Residue replacements in a minibinder against the glycine cleavage system H protein

The binder covers a surface of the Lentisphaerota glycine cleavage system H protein made up of the N-terminus, strand edges, neighbouring loops and a short helix. Hydrophobic side chains lie there among acidic residues and exposed backbone groups. All structures and outcomes here are in silico predictions from a model, and none is measured.

Target sequence: MKRYTKEHEWVEIKGTEAYIGVTAFAAKELGDITFVEMQPEGTDLIIGDVLGTIESVKAASDVYSPISGTVAAINTDLEEEPGIINNSPEEKGWVCKLDNIDLVELDELMTKEQYDKYLKETSTPSKK

Starting binder, 63 residues: RKRPRTINFVVRVKPELKDEMKAILTAFVDAVNASPKLEAYMIYQLDDDGNYWDFIVQIKAKQ

The two are predicted to dock like this:
């Protein structure tokens, strides 16, 4: 099950754990990602807390946790290859996973269909 | 920072048992939610390979 935020984060539930990353839209808006820093393992987070930071050639952006939980692991592949987020944002480009998650919070998040509609509504071309 | 305590478990079944397990676990969740002191939440999904249905159940104290 995959859910999305208006801040362009995703969460995917696998067993009792949650994988977290940024959407393809966010990765494209950031450009070439050069550095990733996540809260360390064992950090307790509530929904909306800063999970970490992504830096690109042109900007830095905070990543907010889409769900409450405890950092179980960070994606260490991003230390040497942060560009994985650009090339595979919603699969290999996950930034951290949480355990001890609060499942009921999923009801507050968008489905993929809702997120795709949200993108269309907020990115309507103005030139035509 | 203190978060509410929860009990979490996964029930994994083959696709031919999905509807029967859904009915059983829905009744369990309904029974828990009838308690004045406890509440339950459930999601269910295919695993990544599509070989099993996972029922993910959470129980916690009512606030």
């Amino acid at each position: 099950m995959k859910r999305y935020t208006k801040e362009h984060e995703w969460v995917e539930i696998k067993g009792t754990e949650a994988y977290i990353g940024v959407t393809a839209f966010a990765a494209k808006e950031l450009g070439d990602i050069t550095f990733v820093e996540m809260q360390p393992e064992g950090t307790d987070l509530i929904i909306g807390d800063v999970l970490g930071t992504i830096e690109s050639v042109k900007a830095a952006s905070d990543v907010y946790s889409p769900i409450s939980g405890t950092v179980a692991a960070i994606n260490t592949d991003l230390e040497e290859e942060p560009g994985i987020i650009n090339n595979s944002p919603e699969e290999k480009g996950w930034v951290c996973k949480l355990d001890n998650i609060d499942l009921v919070e999923l009801d507050e998040l968008m489905t993929k269909e809702q997120y795709d509609k949200y993108l269309k509504e907020t990115s309507t071309p103005s030139k035509k | 920072r203190k978060r509410p305590r929860t009990i979490n478990f996964v029930v994994r079944v083959k696709p031919e048992l999905k509807d029967e397990m859904k009915a059983i676990l829905t009744a369990f969740v309904d029974a828990v939610n009838a308690s004045p002191k406890l509440e339950a939440y459930m999601i269910y999904q295919l695993d990544d390979d599509g070989n099993y249905w996972d029922f993910i159940v959470q129980i916690k104290a009512k606030q």

Each trial is made from, and compared with, the parent, meaning the best design up to that point. Replacements always refer to binder residues.

Trial 1, Q58H, weakens predicted binding. In the binder's third strand, Q58 hydrogen bonds to the backbone of target I101 and L103 and packs against L103. The histidine variant cannot be placed reliably on the target, perhaps because a rigid ring fits this backbone site poorly.

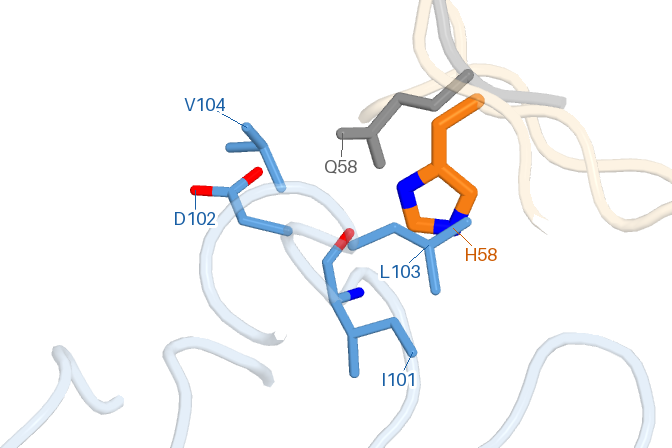
Q58H near target I101, D102, L103 and V104, with the old side chain gray, the new one orange and target residues blue. Dashes in these pictures mark polar contacts in a single prediction; only those that persist from model to model count as bonds in the text.

In trial 2, I43K, predicted binding is weaker. I43, in the second strand, rests on target M1, I13 and L106. Lysine keeps M1 and L106 and forms a salt bridge with target D107, but loses I13, while binder Y41 and I56 also shed packing. The ion pair apparently does not repay the lost hydrophobic fit.

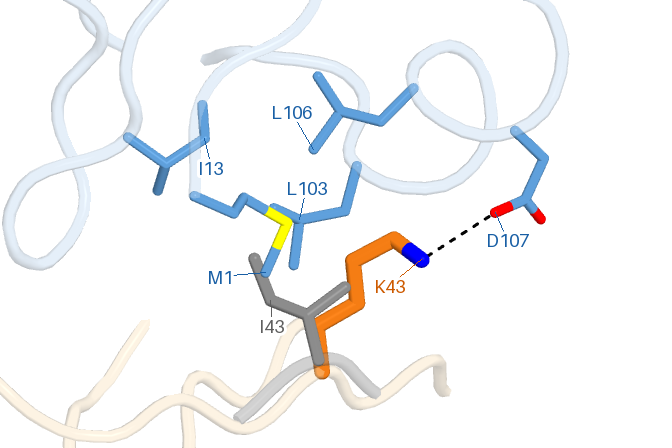
I43K with target M1, I13, L103, L106 and D107.

Trial 3 combines R1I+Y41A+Q58R and gives much weaker predicted binding. In the parent, N-terminal R1 packs against target I46 and pairs with D49, while second-strand Y41 covers target L103, V104 and D107 and hydrogen bonds to D107. These side chains are replaced along with Q58, and no dependable pose results, so the loss cannot be apportioned.

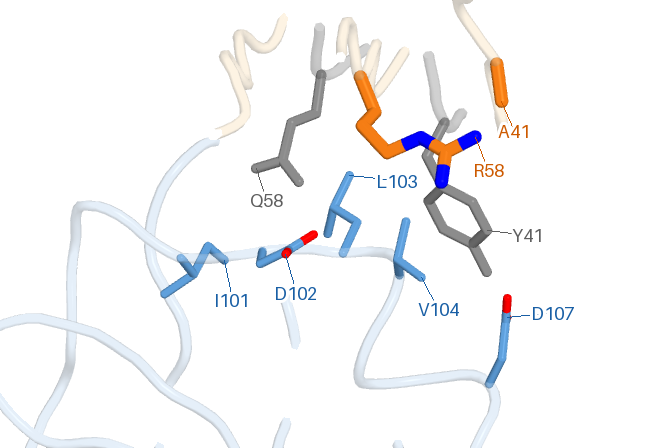
Q58R and Y41A beside target I101 through V104 and D107.

With T6V in trial 4, predicted binding is stronger. The loop threonine has no lasting contact, whereas the similarly shaped, nonpolar valine packs against target N100. Binder N8 also gains a hydrogen bond to the backbone of target I101, and binder Q58 packs against target D102, suggesting a closer seat along this loop. T6V is carried forward.

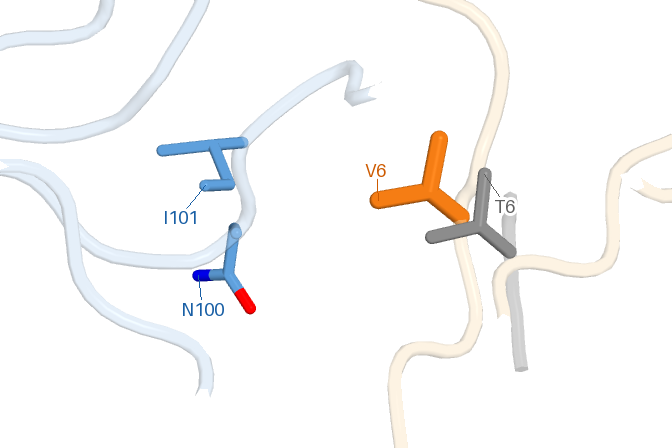
T6V next to target N100 and I101.

Trial 5, V10G, leaves predicted binding weaker. V10, in the first strand, lies against target G15, but glycine only grazes target T16. Removing the side chain probably leaves a gap and may also loosen the strand, since glycine favors that structure less than valine does.

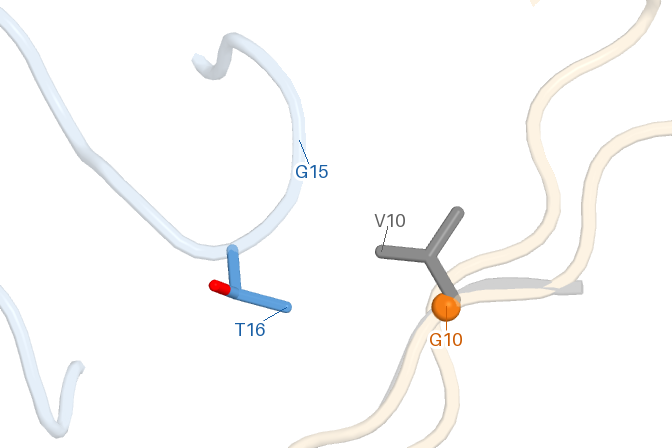
V10G with target G15 and T16.

For F9D+V10Y+D48M in trial 6, the model predicts weaker binding. In the first strand, position 9 loses its faint contact with target T16, and Y10 packs against target T16 and L103 instead of G15. The loop residue D48 trades a salt bridge with target K14 for methionine packing on target M1. The binder shifts, bringing its W53 onto target G15 and drawing its Y41 off target L103. Tyrosine's bulk or the lost salt bridge could contribute, but neither is tested alone.

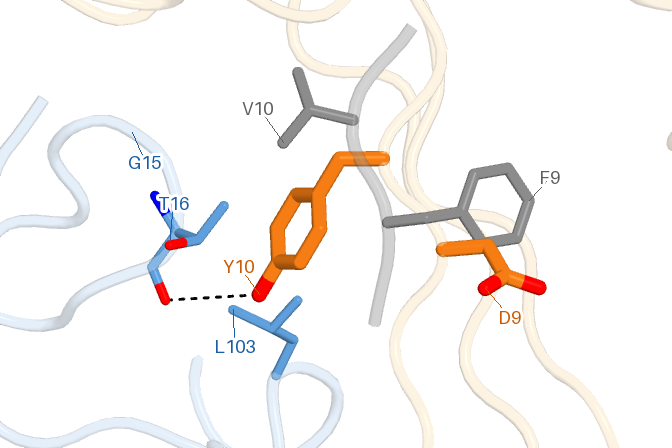
V10Y and F9D near target G15, T16 and L103.

Trial 7 introduces I56L, and predicted binding weakens. Both side chains at this third-strand position touch target L103, but leucine meets target I13 instead of G15. Although binder V6 and N8 gain contacts, binder I43 leaves target I13 and L106, and Y41 stops packing against target D107. Moving the side-chain branch seems to disturb neighbours in the hydrophobic cluster.

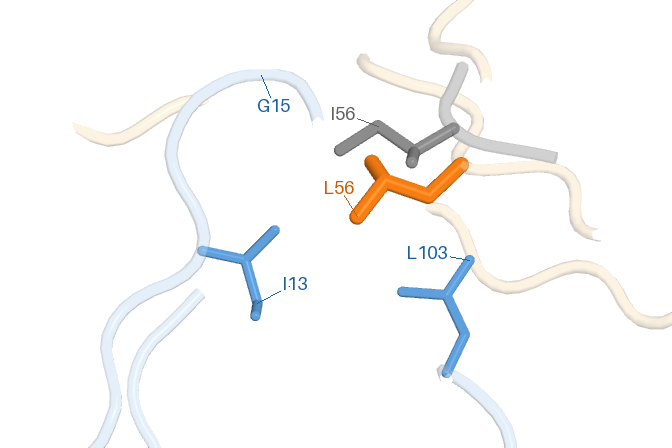
I56L among target I13, G15 and L103.

R1Y, in trial 8, yields weaker predicted binding. The parent's arginine hydrogen bonds to the backbone of target D44, packs against I46 and forms a salt bridge with D49. Tyrosine keeps no steady contact, consistent with this acidic patch suiting a long, positive side chain.

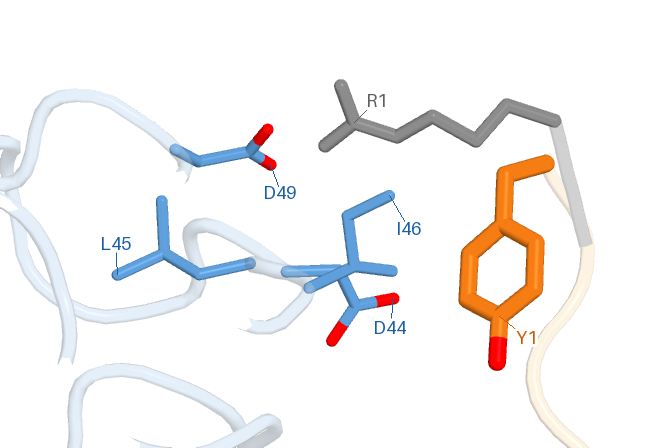
R1Y beside target D44, L45, I46 and D49.

Trial 9, R1K+V6I+Q58L, makes predicted binding far weaker. No reliable pose emerges to show what becomes of the contacts of R1, V6 and Q58. The first two replacements are conservative, whereas leucine cannot reproduce glutamine's hydrogen bonds to the backbone of target I101 and L103. That makes Q58L a plausible but unisolated cause.

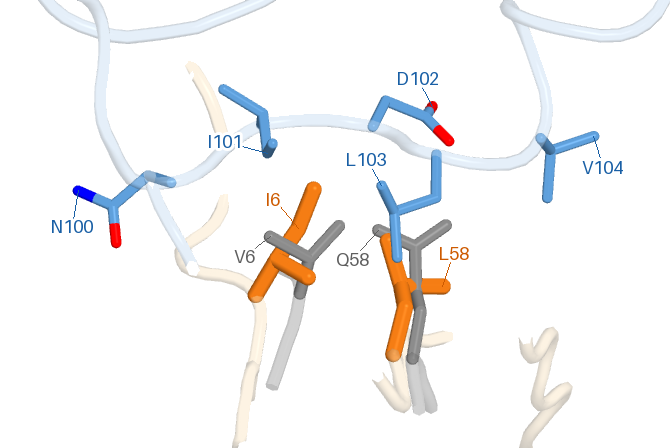
Q58L and V6I along target N100 through V104.

Trial 10, N8L, strengthens predicted binding. This first-strand position keeps its packing on target T16 and exchanges a hydrogen bond to the target I101 backbone for contact with L103. Binder I43 also reaches target L103 and binder I56 reaches I13, though some packing elsewhere is lost. Fuller hydrophobic cover of L103 may explain the gain, and N8L enters the parent.

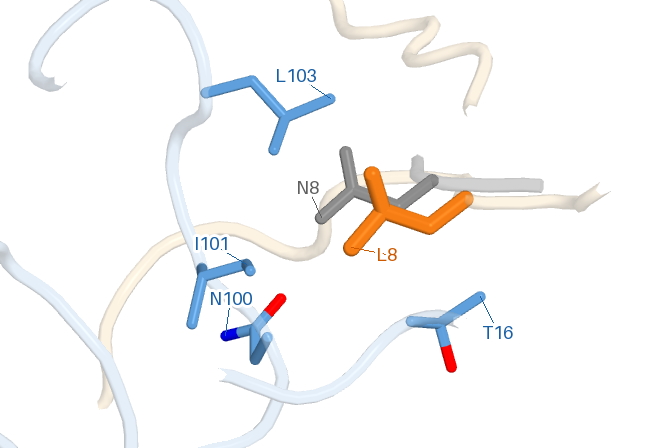
N8L with target T16, N100, I101 and L103.

In trial 11, L8N+V57N+Q58S, predicted binding is stronger. The restored N8 packs against target T16, N100 and I101 and hydrogen bonds to the backbone of the latter two. Third-strand position 57, previously without steady contact, only brushes target L103. S58 gives up glutamine's contacts with target D102 but hydrogen bonds to the backbone of both I101 and L103. Binder V6 extends onto target I101 and D102, and V10 moves from target G15 to T16. The smaller serine may let the target loop approach more closely, although no replacement can be credited alone. All three are carried forward.

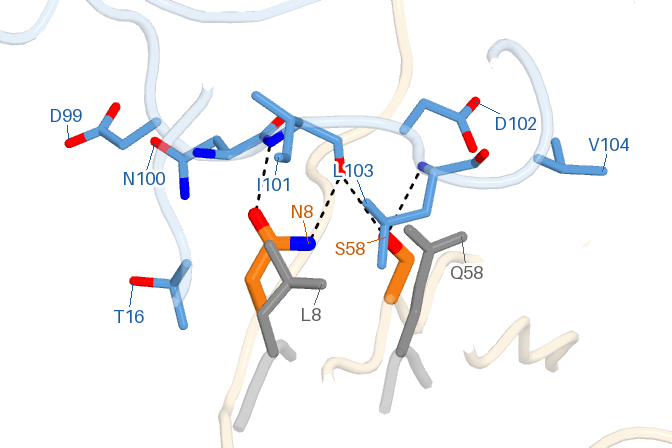
L8N and Q58S with target T16 and D99 through V104.

Trial 12, K37E, results in weaker predicted binding. Neither side chain at this loop position holds a contact with the target, yet binder V6 and N8 lose their hydrogen bonds with target N100. Added negative charge may be unfavorable toward an acidic target, but the contacts offer no direct explanation.

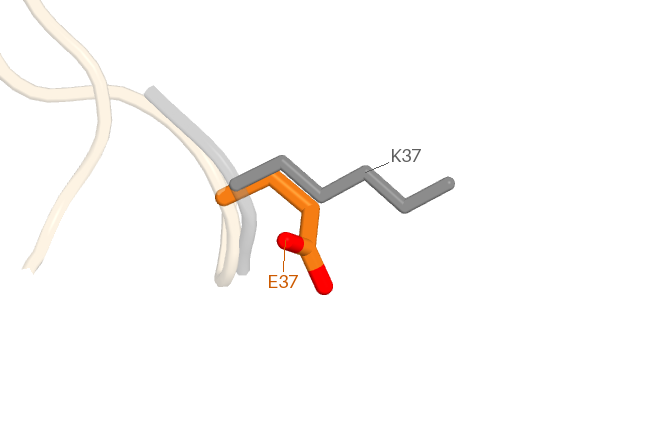
K37E, with no target residue close enough to be drawn.

With Y41S in trial 13, predicted binding is weaker. Serine finds a hydrogen bond to the backbone of target V104, but gives up the ring's packing across L103, V104 and D107 and the hydrogen bond to D107. A small side chain probably covers too little of this helix.

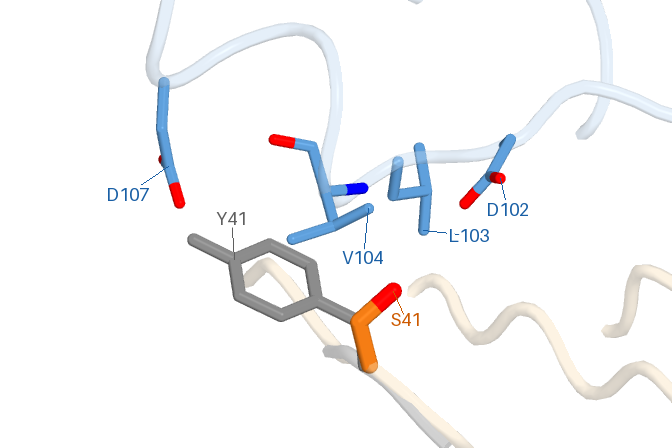
Y41S against target D102, L103, V104 and D107.

Trial 14, Y52H, leaves predicted binding essentially unchanged. Neither ring at this loop position makes a steady contact with the target. Binder S58 loses its hydrogen bond to the target I101 backbone, as it also does with Y41S, so that bond alone seems not to be decisive. The parent is retained.

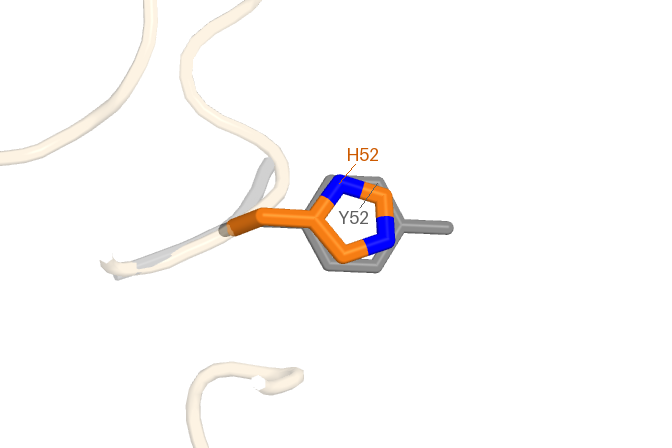
Y52H, with no target residue within drawing range.

Trial 15, I43R, gives far weaker predicted binding. Of isoleucine's packing partners, target M1, I13, L103 and L106, arginine keeps only M1. It forms a salt bridge with target D107 but also sits near the like-charged R3 of the target, and binder V6 and N8 lose their hydrogen bonds with target N100. As with lysine, a charge seems a poor substitute for hydrophobic packing here.

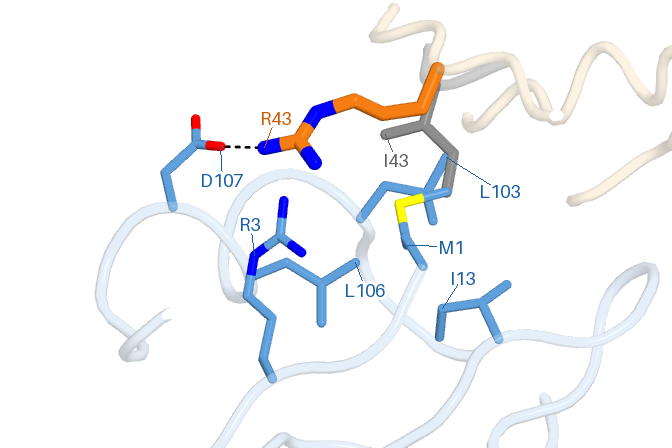
I43R with target M1, R3, I13, L103, L106 and D107.

For N8I+F9N+Y41F in trial 16, predicted binding is much weaker. The replacements remove the amide of N8, which bonds to the backbone of target N100 and I101, the ring of F9, which barely reaches target T16, and the hydroxyl of Y41, a partner for target D107. The variant has no trustworthy pose, and the separate effects remain unresolved.

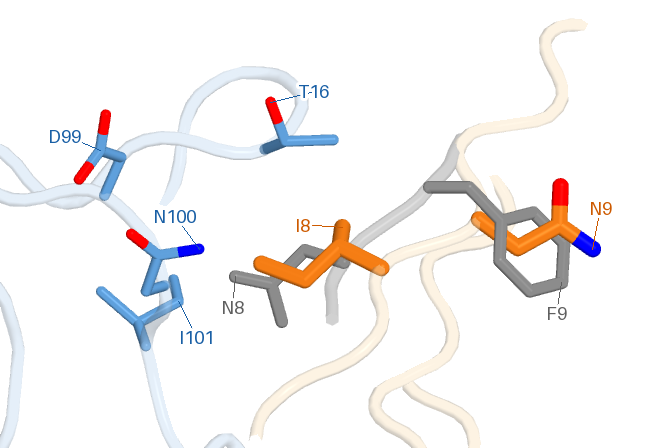
N8I and F9N, laid onto the parent's pose, near target T16, D99, N100 and I101.

The best design overall comes from trial 11 and differs from the start by T6V+V57N+Q58S. Its predicted binding is far stronger than that of the starting binder, and its interface is modelled with confidence.

Final sequence: RKRPRVINFVVRVKPELKDEMKAILTAFVDAVNASPKLEAYMIYQLDDDGNYWDFINSIKAKQ

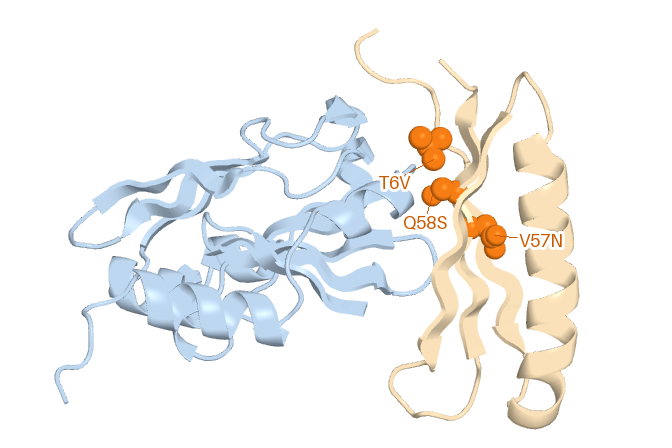
The final complex, with the target pale blue, the binder pale orange and side chains that differ from the start as orange spheres.

The predictions favor a hydrophobic cluster flanked by polar contacts to the target backbone. Isoleucines at binder positions 43 and 56 cover target M1, I13, G15, L103 and L106, with tyrosine at 41 spanning the helix and valine at 10 lying beside target G15 and T16. Along the target loop from N100, the favored combination is valine at binder position 6, asparagine at 8 and a small hydrogen-bonding residue, serine, at 58. Position 8 may depend on context, since leucine outperforms asparagine when Q58 is present. Binder R3, Q45 and K60, never varied, and D48, never varied alone, complete the rim through backbone hydrogen bonds and salt bridges with target K14 and D102. Arginine is preferred to tyrosine at position 1, though it is not among the final design's main contacts.

The predictions argue against positive charge at binder position 43, leucine at 56, glycine at 10, serine at 41, glutamate at 37 and histidine at 58. Arginine and leucine at 58 are also suspect, though tested only in combination. A new salt bridge or hydrogen bond is not favored when it costs packing on the target's hydrophobic patch.